Q: The target is pyridoxamine 5'-phosphate oxidase from Acidimicrobiales.

Target sequence: MSIEVPISQLPDELARREFGYLVTVGDDARAHVIALRTRVVRGADGAVVLRFETGSGRASRNVAGRPTVTVVFPPVELPHTEAGDMTLIVDGVARIADGSIDDALDVTPTWAVLHRAAPPLDPPSTSPSSSSSPS

Starting minibinder: MALLLEEFSPEERLKILELIAQVLEIAFRKAGKKIEGGEIEINFYDLDPDELKRYLAAVGEVIKYEDDDIIYYLTLEDDGTINIYRVPKKQ

Co-folded model of the target and the binder:
Amino acid sequence: MSIEVPISQLPDELARREFGYLVTVGDDARAHVIALRTRVVRGADGAVVLRFETGSGRASRNVAGRPTVTVVFPPVELPHTEAGDMTLIVDGVARIADGSIDDALDVTPTWAVLHRAAPPLDPPSTSPSSSSSPS
Amino acid sequence: MALLLEEFSPEERLKILELIAQVLEIAFRKAGKKIEGGEIEINFYDLDPDELKRYLAAVGEVIKYEDDDIIYYLTLEDDGTINIYRVPKKQ
């Protein structure tokens, strides 16, 4: 189940969510994820920008090569709304913040969605439940 | 056979991102650590069922997610790397 979120409504959605997972992708095809608080920074014209103080050289290197990023915000409990149990996923274009050192990124959102996945993952298993198809 | 995140379909990408968030919550709570500032590397692989069977025999903990067409297996390595394996059901 997916519900598109207008970019102008992101500040309201983010006010209810403390942490997001910033996902960047390196030239080695590896995804790097860092859990961060998100700040909404507004430009002179009121544009929505998400600021991450990453403290991570890996994230900065990834963004330099591949500026398209995604931020995943886990579900939050919200009274009286089905949307509150949904994951918020935000795509955007990142840049190293002006005058910053390697630990601050500004993300300009380009698309946002509320998404509900399948039921929660099963508990960890130490043995495969083999359906014993020989191969 | 590492995959780029961009190589997934739009619908599959949303599922994978949500799985990443779920696995991260499990990994951080299992470690007893605060979530803020935690860093993890994530790898994506395709496996056929025979490769998967051999691999699972060598690893300890596996998290499984399954939809109609595909099974995902997720492992957490000791160094904090998460591997996500995609296994098609039709093979």
């Amino acid at each position: 189940m997916s519900i598109e979120v207008p970019i102008s409504q992101l500040p309201d959605e983010l006010a209810r969510r403390e942490f997001g997972y910033l996902v960047t992708v390196g030239d080695d095809a590896r995804a790097h994820v860092i859990a961060l608080r998100t700040r909404v920074v507004r430009g002179a014209d009121g544009a929505v920008v998400l600021r991450f103080e990453t403290g991570s050289g890996r994230a900065s290197r990834n963004v330099a090569g591949r500026p398209t990023v995604t931020v995943v915000f886990p579900p939050v409990e919200l009274p009286h709304t089905e949307a509150g149990d949904m994951t918020l996923i935000v795509d955007g274009v990142a840049r190293i913040a002006d005058g910053s050192i390697d630990d601050a990124l500004d993300v300009t959102p380009t698309w946002a969605v509320l998404h509900r996945a399948a039921p929660p993952l099963d508990p960890p298993s130490t043995s495969p439940s083999s359906s014993s198809s020989p191969s | 056979m590492a995959l780029l995140l961009e190589e997934f379909s739009p619908e599959e990408r949303l599922k994978i991102l949500e799985l990443i968030a779920q696995v991260l919550e499990i990994a951080f709570r299992k470690a007893g650590k605060k979530i803020e500032g935690g860093e993890i590397e994530i790898n994506f692989y395709d496996l056929d069922p025979d490769e998967l069977k051999r691999y699972l025999a060598a690893v300890g903990e596996v998290i499984k997610y399954e939809d109609d067409d595909i099974i995902y297996y997720l492992t957490l390595e000791d160094d904090g790397t998460i591997n996500i394996y995609r296994v098609p059901k039709k093979q």

A: All structures and effects described here come from computation, not from experiment.

Q: What do p.Gly38Gln and p.Ile42Val do to the binder?

A: Predicted binding is improved, and this variant becomes the baseline. Both positions lie on the binder's first strand and keep their backbone hydrogen bonds, 38 to target Ala35 and 42 to target Ala31. The smaller valine still rests against target Val33. On the binder's first helix, Ala21 gains contact with target Val72, and Glu25 hydrogen-bonds to target Tyr21. The benefit may come from slightly different seating, but neither mutation can be credited alone.

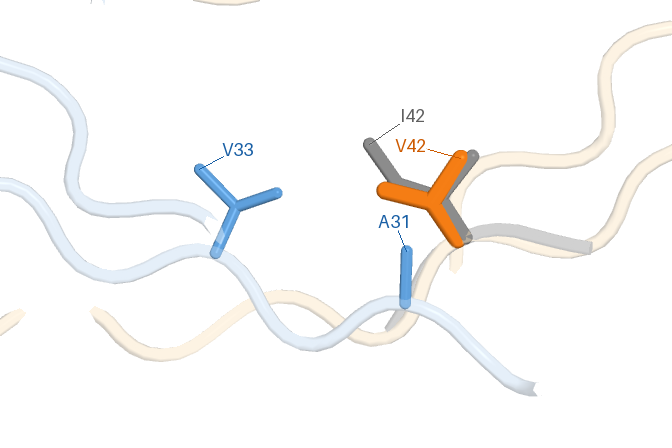
Binder p.Ile42Val beside target Ala31 and Val33, with the old side chain gray, the new one orange and target residues blue. The close-ups each come from a single predicted structure, whose polar contacts are dashed; the text counts only contacts that most of the models share.

Q: What about p.Leu3Phe with p.Glu18Lys?

A: The pair is computed to be strongly unfavorable, with no reliable placement on the target. In the baseline, loop residue Leu3 only grazes target Ala29, while helix residue Glu18 lies against target His115 and hydrogen-bonds to the Ala117 backbone. Reversing the charge near target Arg116 could be costly, though the phenylalanine may contribute too.

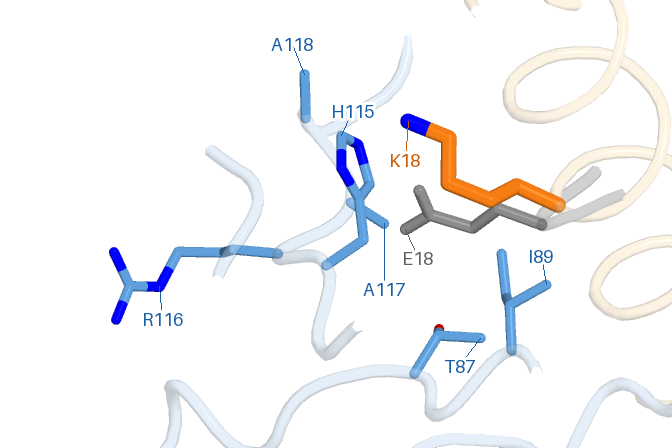
Binder p.Glu18Lys with target Thr87, Ile89 and His115 through Ala118.

Q: How do p.Ile35Trp and p.Lys64Arg fare?

A: Predicted binding is essentially unchanged, so the baseline stays. Binder Ile35, in a loop, touches target Phe19, and tryptophan extends that contact to target Glu18 and Arg37. However, binder Glu36 loses Phe19 and binder Ala21 loses Val72, which may offset the gain. Position 64, on the second strand, only skims the target with either side chain.

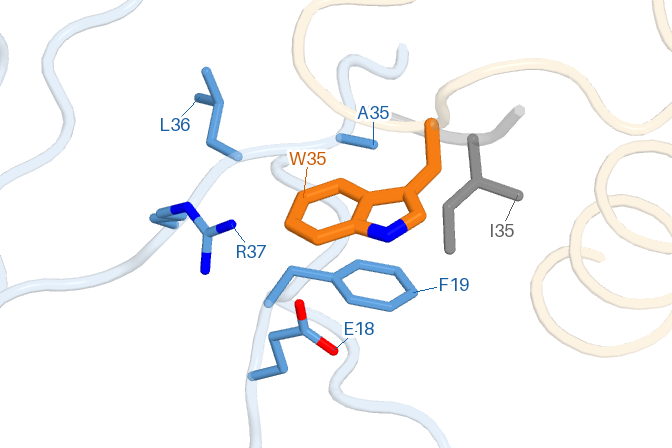
Binder p.Ile35Trp near target Glu18, Phe19 and Arg37.

Q: And p.Ile20Met together with p.Val42Leu?

A: They are computed to be about neutral and are not kept. Helix residue Ile20 hardly reaches target Val33, whereas the longer methionine meets Val23, Val33 and Val72. Leu42 keeps the strand pairing and adds side-chain contact with target Ala31. Meanwhile, binder Leu17 slips off target Thr70, and binder Ala21 off Val72. This hydrophobic patch seems to accept larger groups by trading one contact for another.

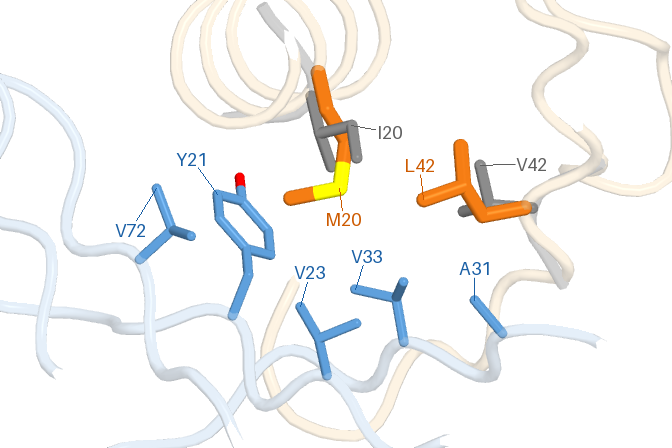
Binder p.Ile20Met and p.Val42Leu around target Val23, Ala31, Val33 and Val72.

Q: What happens with p.Glu39Asn and p.Tyr65Asn?

A: Predicted binding is sharply reduced, and no dependable complex emerges. On the binder's first strand, Glu39 normally hydrogen-bonds to target His32 and Ser56 and lies against Ile34. On the second, Tyr65 bonds to the target's Ala118 backbone and covers Pro120 and Leu121. Asparagine is shorter than either, so two separate footholds may weaken at once.

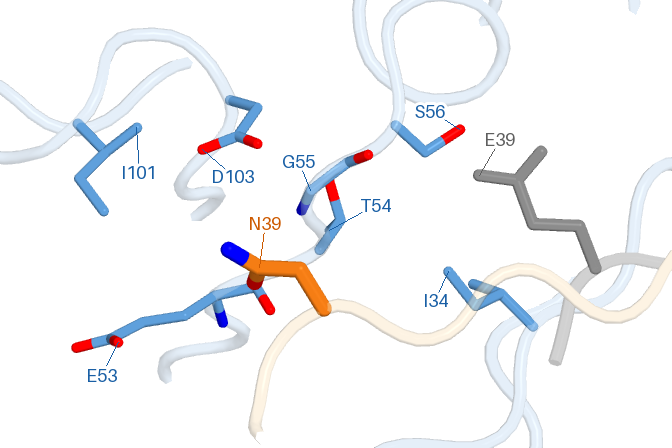
Binder p.Glu39Asn, overlaid on the baseline pose, near target Ile34 and Ser56.

Q: Suppose the mutations are p.Glu39His and p.Val62Ser.

A: That combination is computed to be unfavorable. His39 retains the hydrogen bond to target His32, but gives up the one to Ser56 and the contact with Ile34. Loop position 62 has no lasting contact before or after. Glutamate's reach and two accepting oxygens probably suit this polar site better, although serine could also affect the binder's fold.

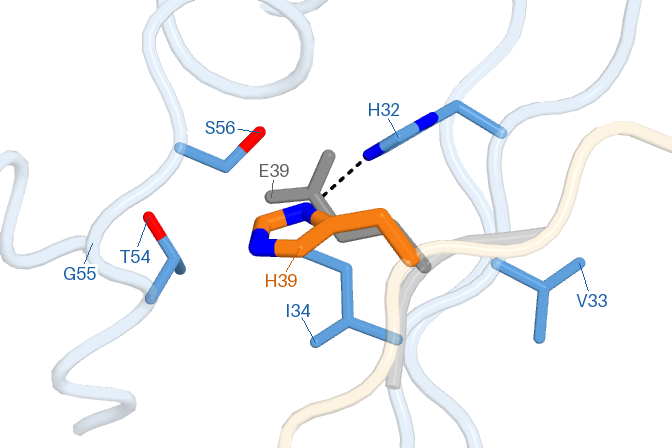
Binder p.Glu39His among target His32, Ile34 and Ser56.

Q: What is the effect of p.Leu3Ala and p.Phe44Tyr?

A: Predicted binding stays about level, and the baseline stands. Binder position 3 brushes target Ala29 as either leucine or alanine. Phe44, on the first strand, has only a faint contact with target Ala31, and tyrosine has no consistent one. Both positions appear peripheral.

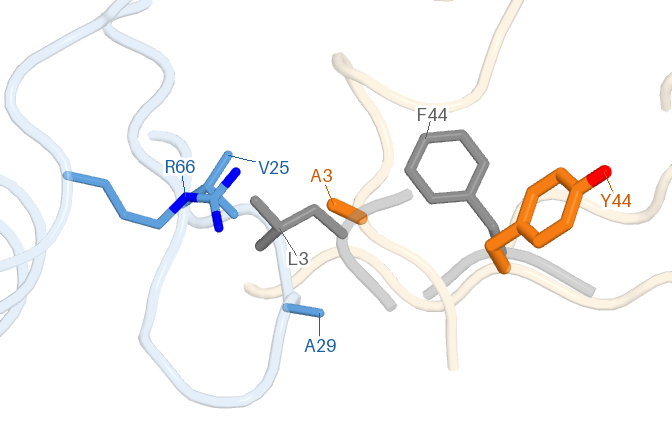
Binder p.Leu3Ala and p.Phe44Tyr, with the old binder overlaid on the new pose, and target Val25, Ala29 and Arg66.

Q: How about p.Leu24Trp with p.Gly37Leu?

A: Predicted binding is greatly reduced, leaving no trustworthy pose. Binder Leu24 sits on the helix against target Tyr21, and Gly37 pairs its backbone with target Ala35. Tryptophan may crowd the tyrosine, or leucine may not fit where glycine lets the strands approach closely.

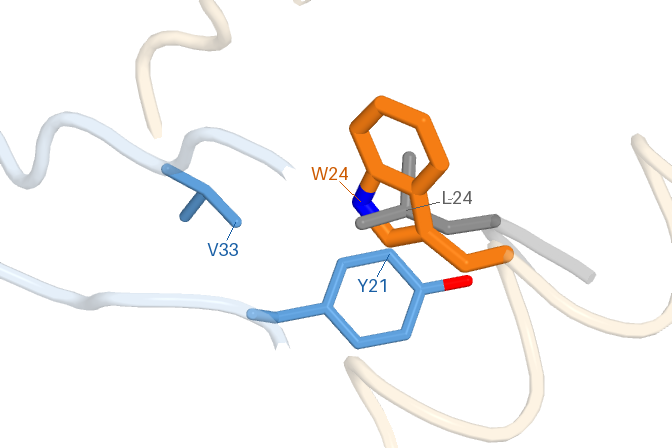
Binder p.Leu24Trp beside target Tyr21 and Val33.

Q: What do p.Leu17Ile and p.Glu18Ile give?

A: A result computed to be highly unfavorable, with no credible docking. Binder Leu17 nestles among target Thr70, Val72 and Ile89, and isoleucine's different shape may fit poorly there. Ile18 cannot make glutamate's hydrogen bond to target Ala117. Two adjacent side chains that branch close to the backbone may also destabilize the helix.

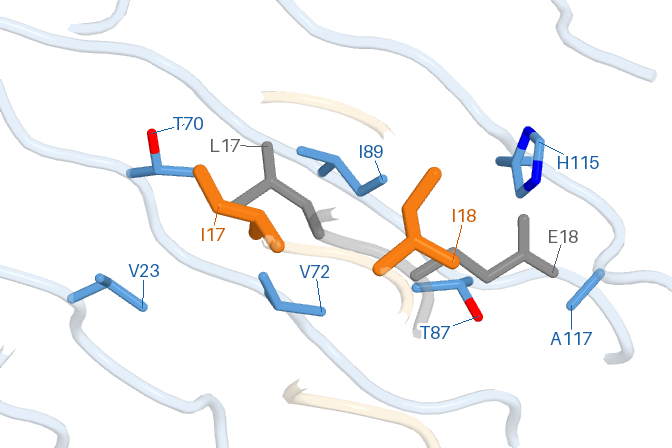
Binder p.Leu17Ile and p.Glu18Ile facing target Thr70, Val72, Ile89, His115 and Ala117.

Q: And p.Arg13Thr plus p.Glu25Phe?

A: Predicted binding is heavily reduced, and the binder's position becomes uncertain. Its Arg13 forms a salt bridge with target Asp91 and a hydrogen bond with Thr70, while Glu25 bonds to target Tyr21 and touches Pro74. Threonine is short and uncharged, and phenylalanine has no polar group, so the helix probably loses two well-separated anchors.

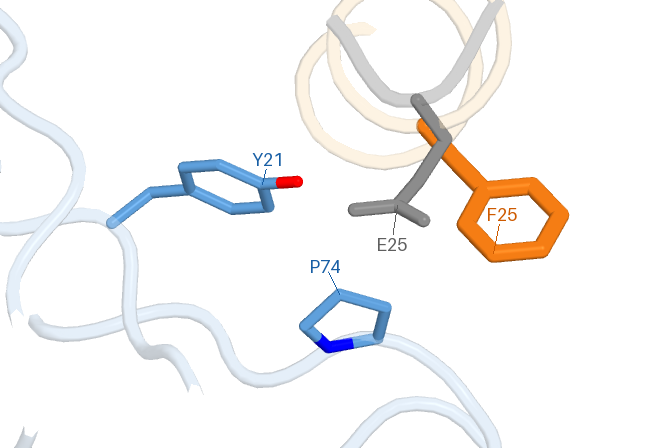
Binder p.Glu25Phe next to target Tyr21 and Pro74.

Q: What follows from p.Lys15Glu and p.Glu25Lys?

A: These charge reversals on the helix are computed to be unfavorable. Binder position 15 remains at the fringe of target His115. Lys25 bonds to target Tyr21 through its backbone, but glutamate's packing against Tyr21 and Pro74 is gone. That loss is the more visible explanation, though the mutations are not separated.

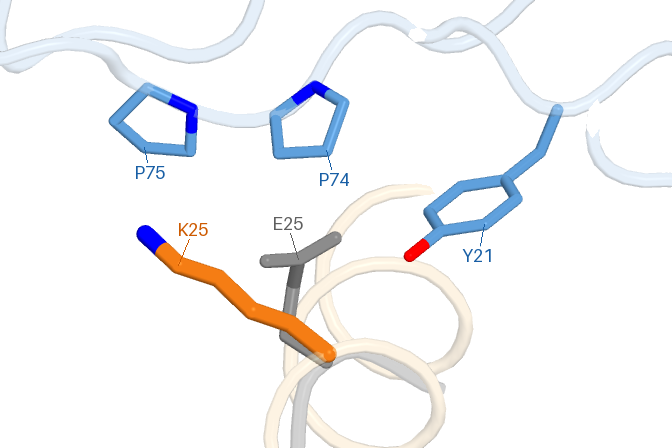
Binder p.Glu25Lys with target Tyr21, Pro74 and Pro75.

Q: How does the binder take p.Arg13His and p.Leu19Phe?

A: Predicted binding is severely reduced, without a convincing bound arrangement. Histidine is shorter than arginine and mostly neutral, so it is unlikely to preserve the links to target Asp91 and Thr70. Helix residue Leu19 scarcely meets target Leu121, although phenylalanine could disturb the binder internally. Together with the threonine variant, this suggests that Arg13 matters.

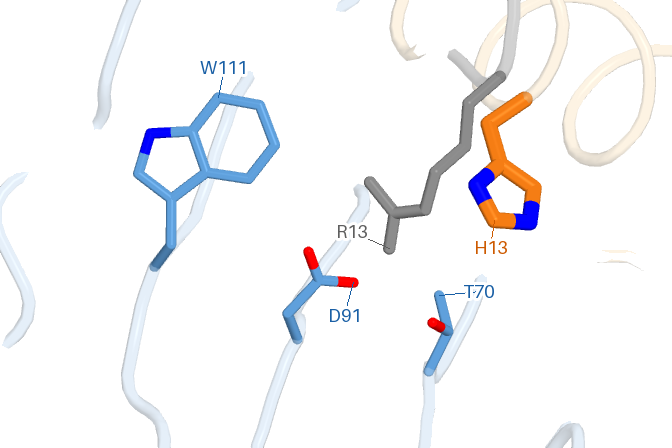
Binder p.Arg13His near target Thr70, Asp91 and Trp111.

Q: What about p.Leu14Thr and p.Glu36Leu?

A: The variant is computed to be unfavorable. On the helix, binder Leu14 fills a patch formed by target Ile89, Trp111, Val113 and His115, and the smaller threonine reaches only Ile89 and His115. In the loop, leucine at 36 still touches target Phe19 and Arg37 but cannot form glutamate's salt bridge to that arginine. Binder Glu25 and Tyr65 also lose their hydrogen bonds. Either mutation could be responsible.

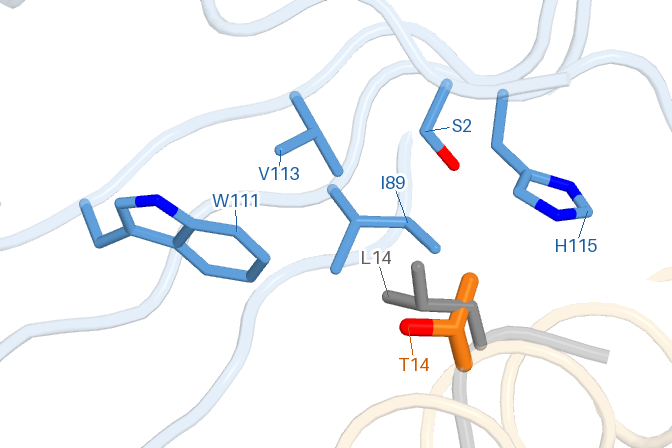
Binder p.Leu14Thr against target Ile89, Trp111, Val113 and His115.

Q: What comes of p.Glu18Ala with p.Ile40Tyr?

A: The pair is computed to be favorable and carries forward into a new baseline. Binder Ala18 touches target Thr87, giving up glutamate's contacts with His115 and Ala117. Tyr40 keeps the strand's backbone bond to target Val33 and adds side-chain packing there. The pose shifts, and binder Tyr65 loses its hydrogen bond to target Ala118. A small, helix-friendly alanine and a larger aromatic may let the binder settle better. Glu18's hydrogen bond is dispensable here, so its loss alone probably does not explain the lysine and isoleucine variants.

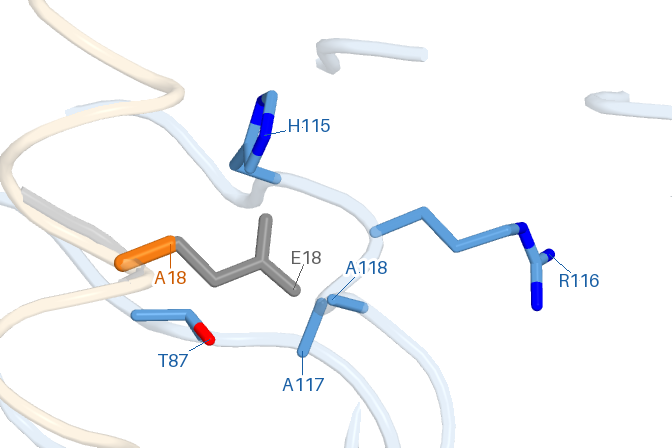
Binder p.Glu18Ala with target Thr87 and His115 through Ala118.

Q: On that baseline, what do p.Leu3Glu and p.Lys15Gln do?

A: Predicted binding is practically unchanged, and neither is retained. Binder position 3 goes from no stable contact to a glancing one with target Ala29. Where Lys15 merely approaches target His115, glutamine hydrogen-bonds to it and to the Ala118 backbone, and lies against Ala117. The contacts do not explain why this brings no gain.

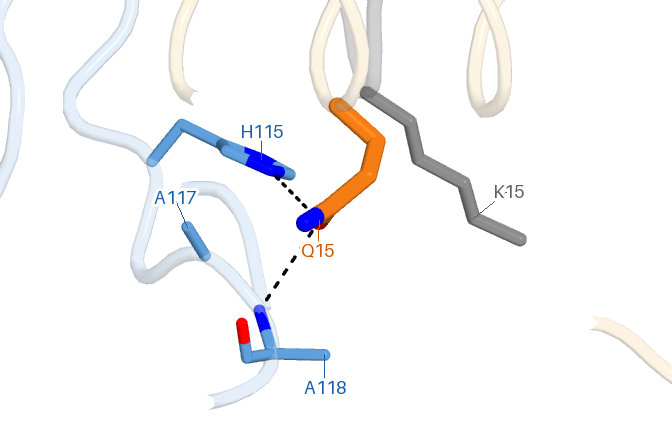
Binder p.Lys15Gln beside target His115, Ala117 and Ala118.

Q: And p.Ala21Pro with p.Glu25Leu?

A: Predicted binding is reduced, so the baseline holds. Binder Ala21 rests on target Tyr21, and proline also reaches Val72 and Pro74, but it tends to distort a helix. Leu25 abandons glutamate's hydrogen bond to Tyr21 and its contact with Pro74. The pose moves, and binder Tyr40, Ile63 and Tyr65 lose packing, which the contacts gained elsewhere apparently do not repay.

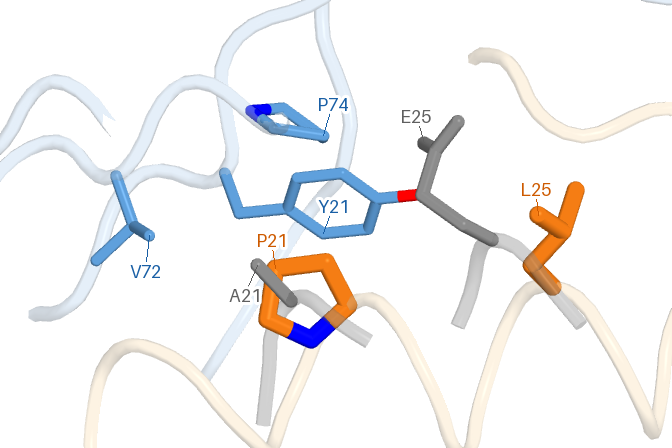
Binder p.Ala21Pro and p.Glu25Leu with target Tyr21, Val72 and Pro74.

Q: Which design comes out best overall?

A: The one carrying p.Glu18Ala, p.Gly38Gln, p.Ile40Tyr and p.Ile42Val. Its predicted binding is greatly improved over the start, and its interface is modelled with confidence.

Final sequence: MALLLEEFSPEERLKILALIAQVLEIAFRKAGKKIEGQEYEVNFYDLDPDELKRYLAAVGEVIKYEDDDIIYYLTLEDDGTINIYRVPKKQ

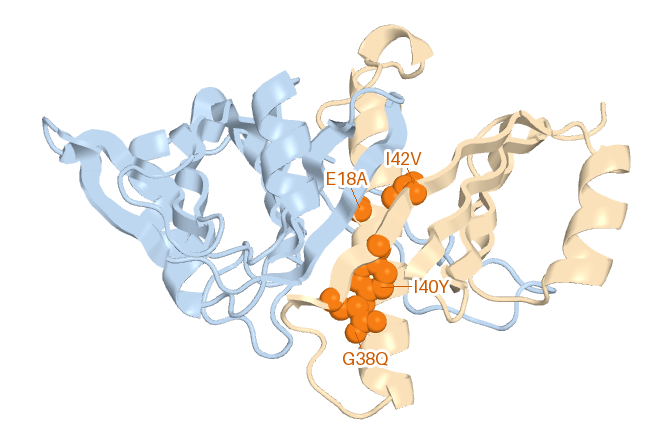
The final complex, with the target pale blue, the binder pale orange and side chains that differ from the start as orange spheres.

Q: What does this target want from a binder?

A: The predictions favor a strand that pairs with target Ala31, Val33 and Ala35, alongside a helix covering the neighboring hydrophobic surface. On the binder's strand, that means glycine at 37, glutamate at 39 for target His32 and Ser56, and nonpolar contact from Tyr40 and Val42, with Gln38 pairing through its backbone. Just before it, acidic Glu36 complements target Arg37.

On the helix, the predictions favor a long positive side chain at 13 for target Asp91, leucines at 14 and 17 around target Ile89, and alanine at 18. Binder Ala21, Leu24 and Glu25 surround target Tyr21, and Tyr65 adds a foothold at target Ala118.

Since the mutations come in pairs, individual preferences remain inferences. The predictions argue against shortening Arg13, Leu14 or Glu39, replacing Glu25, adding bulk at 24 and 37, or putting proline or adjacent isoleucines in the helix. Extra contacts at 15, 20 or 35 come with no clear computed benefit.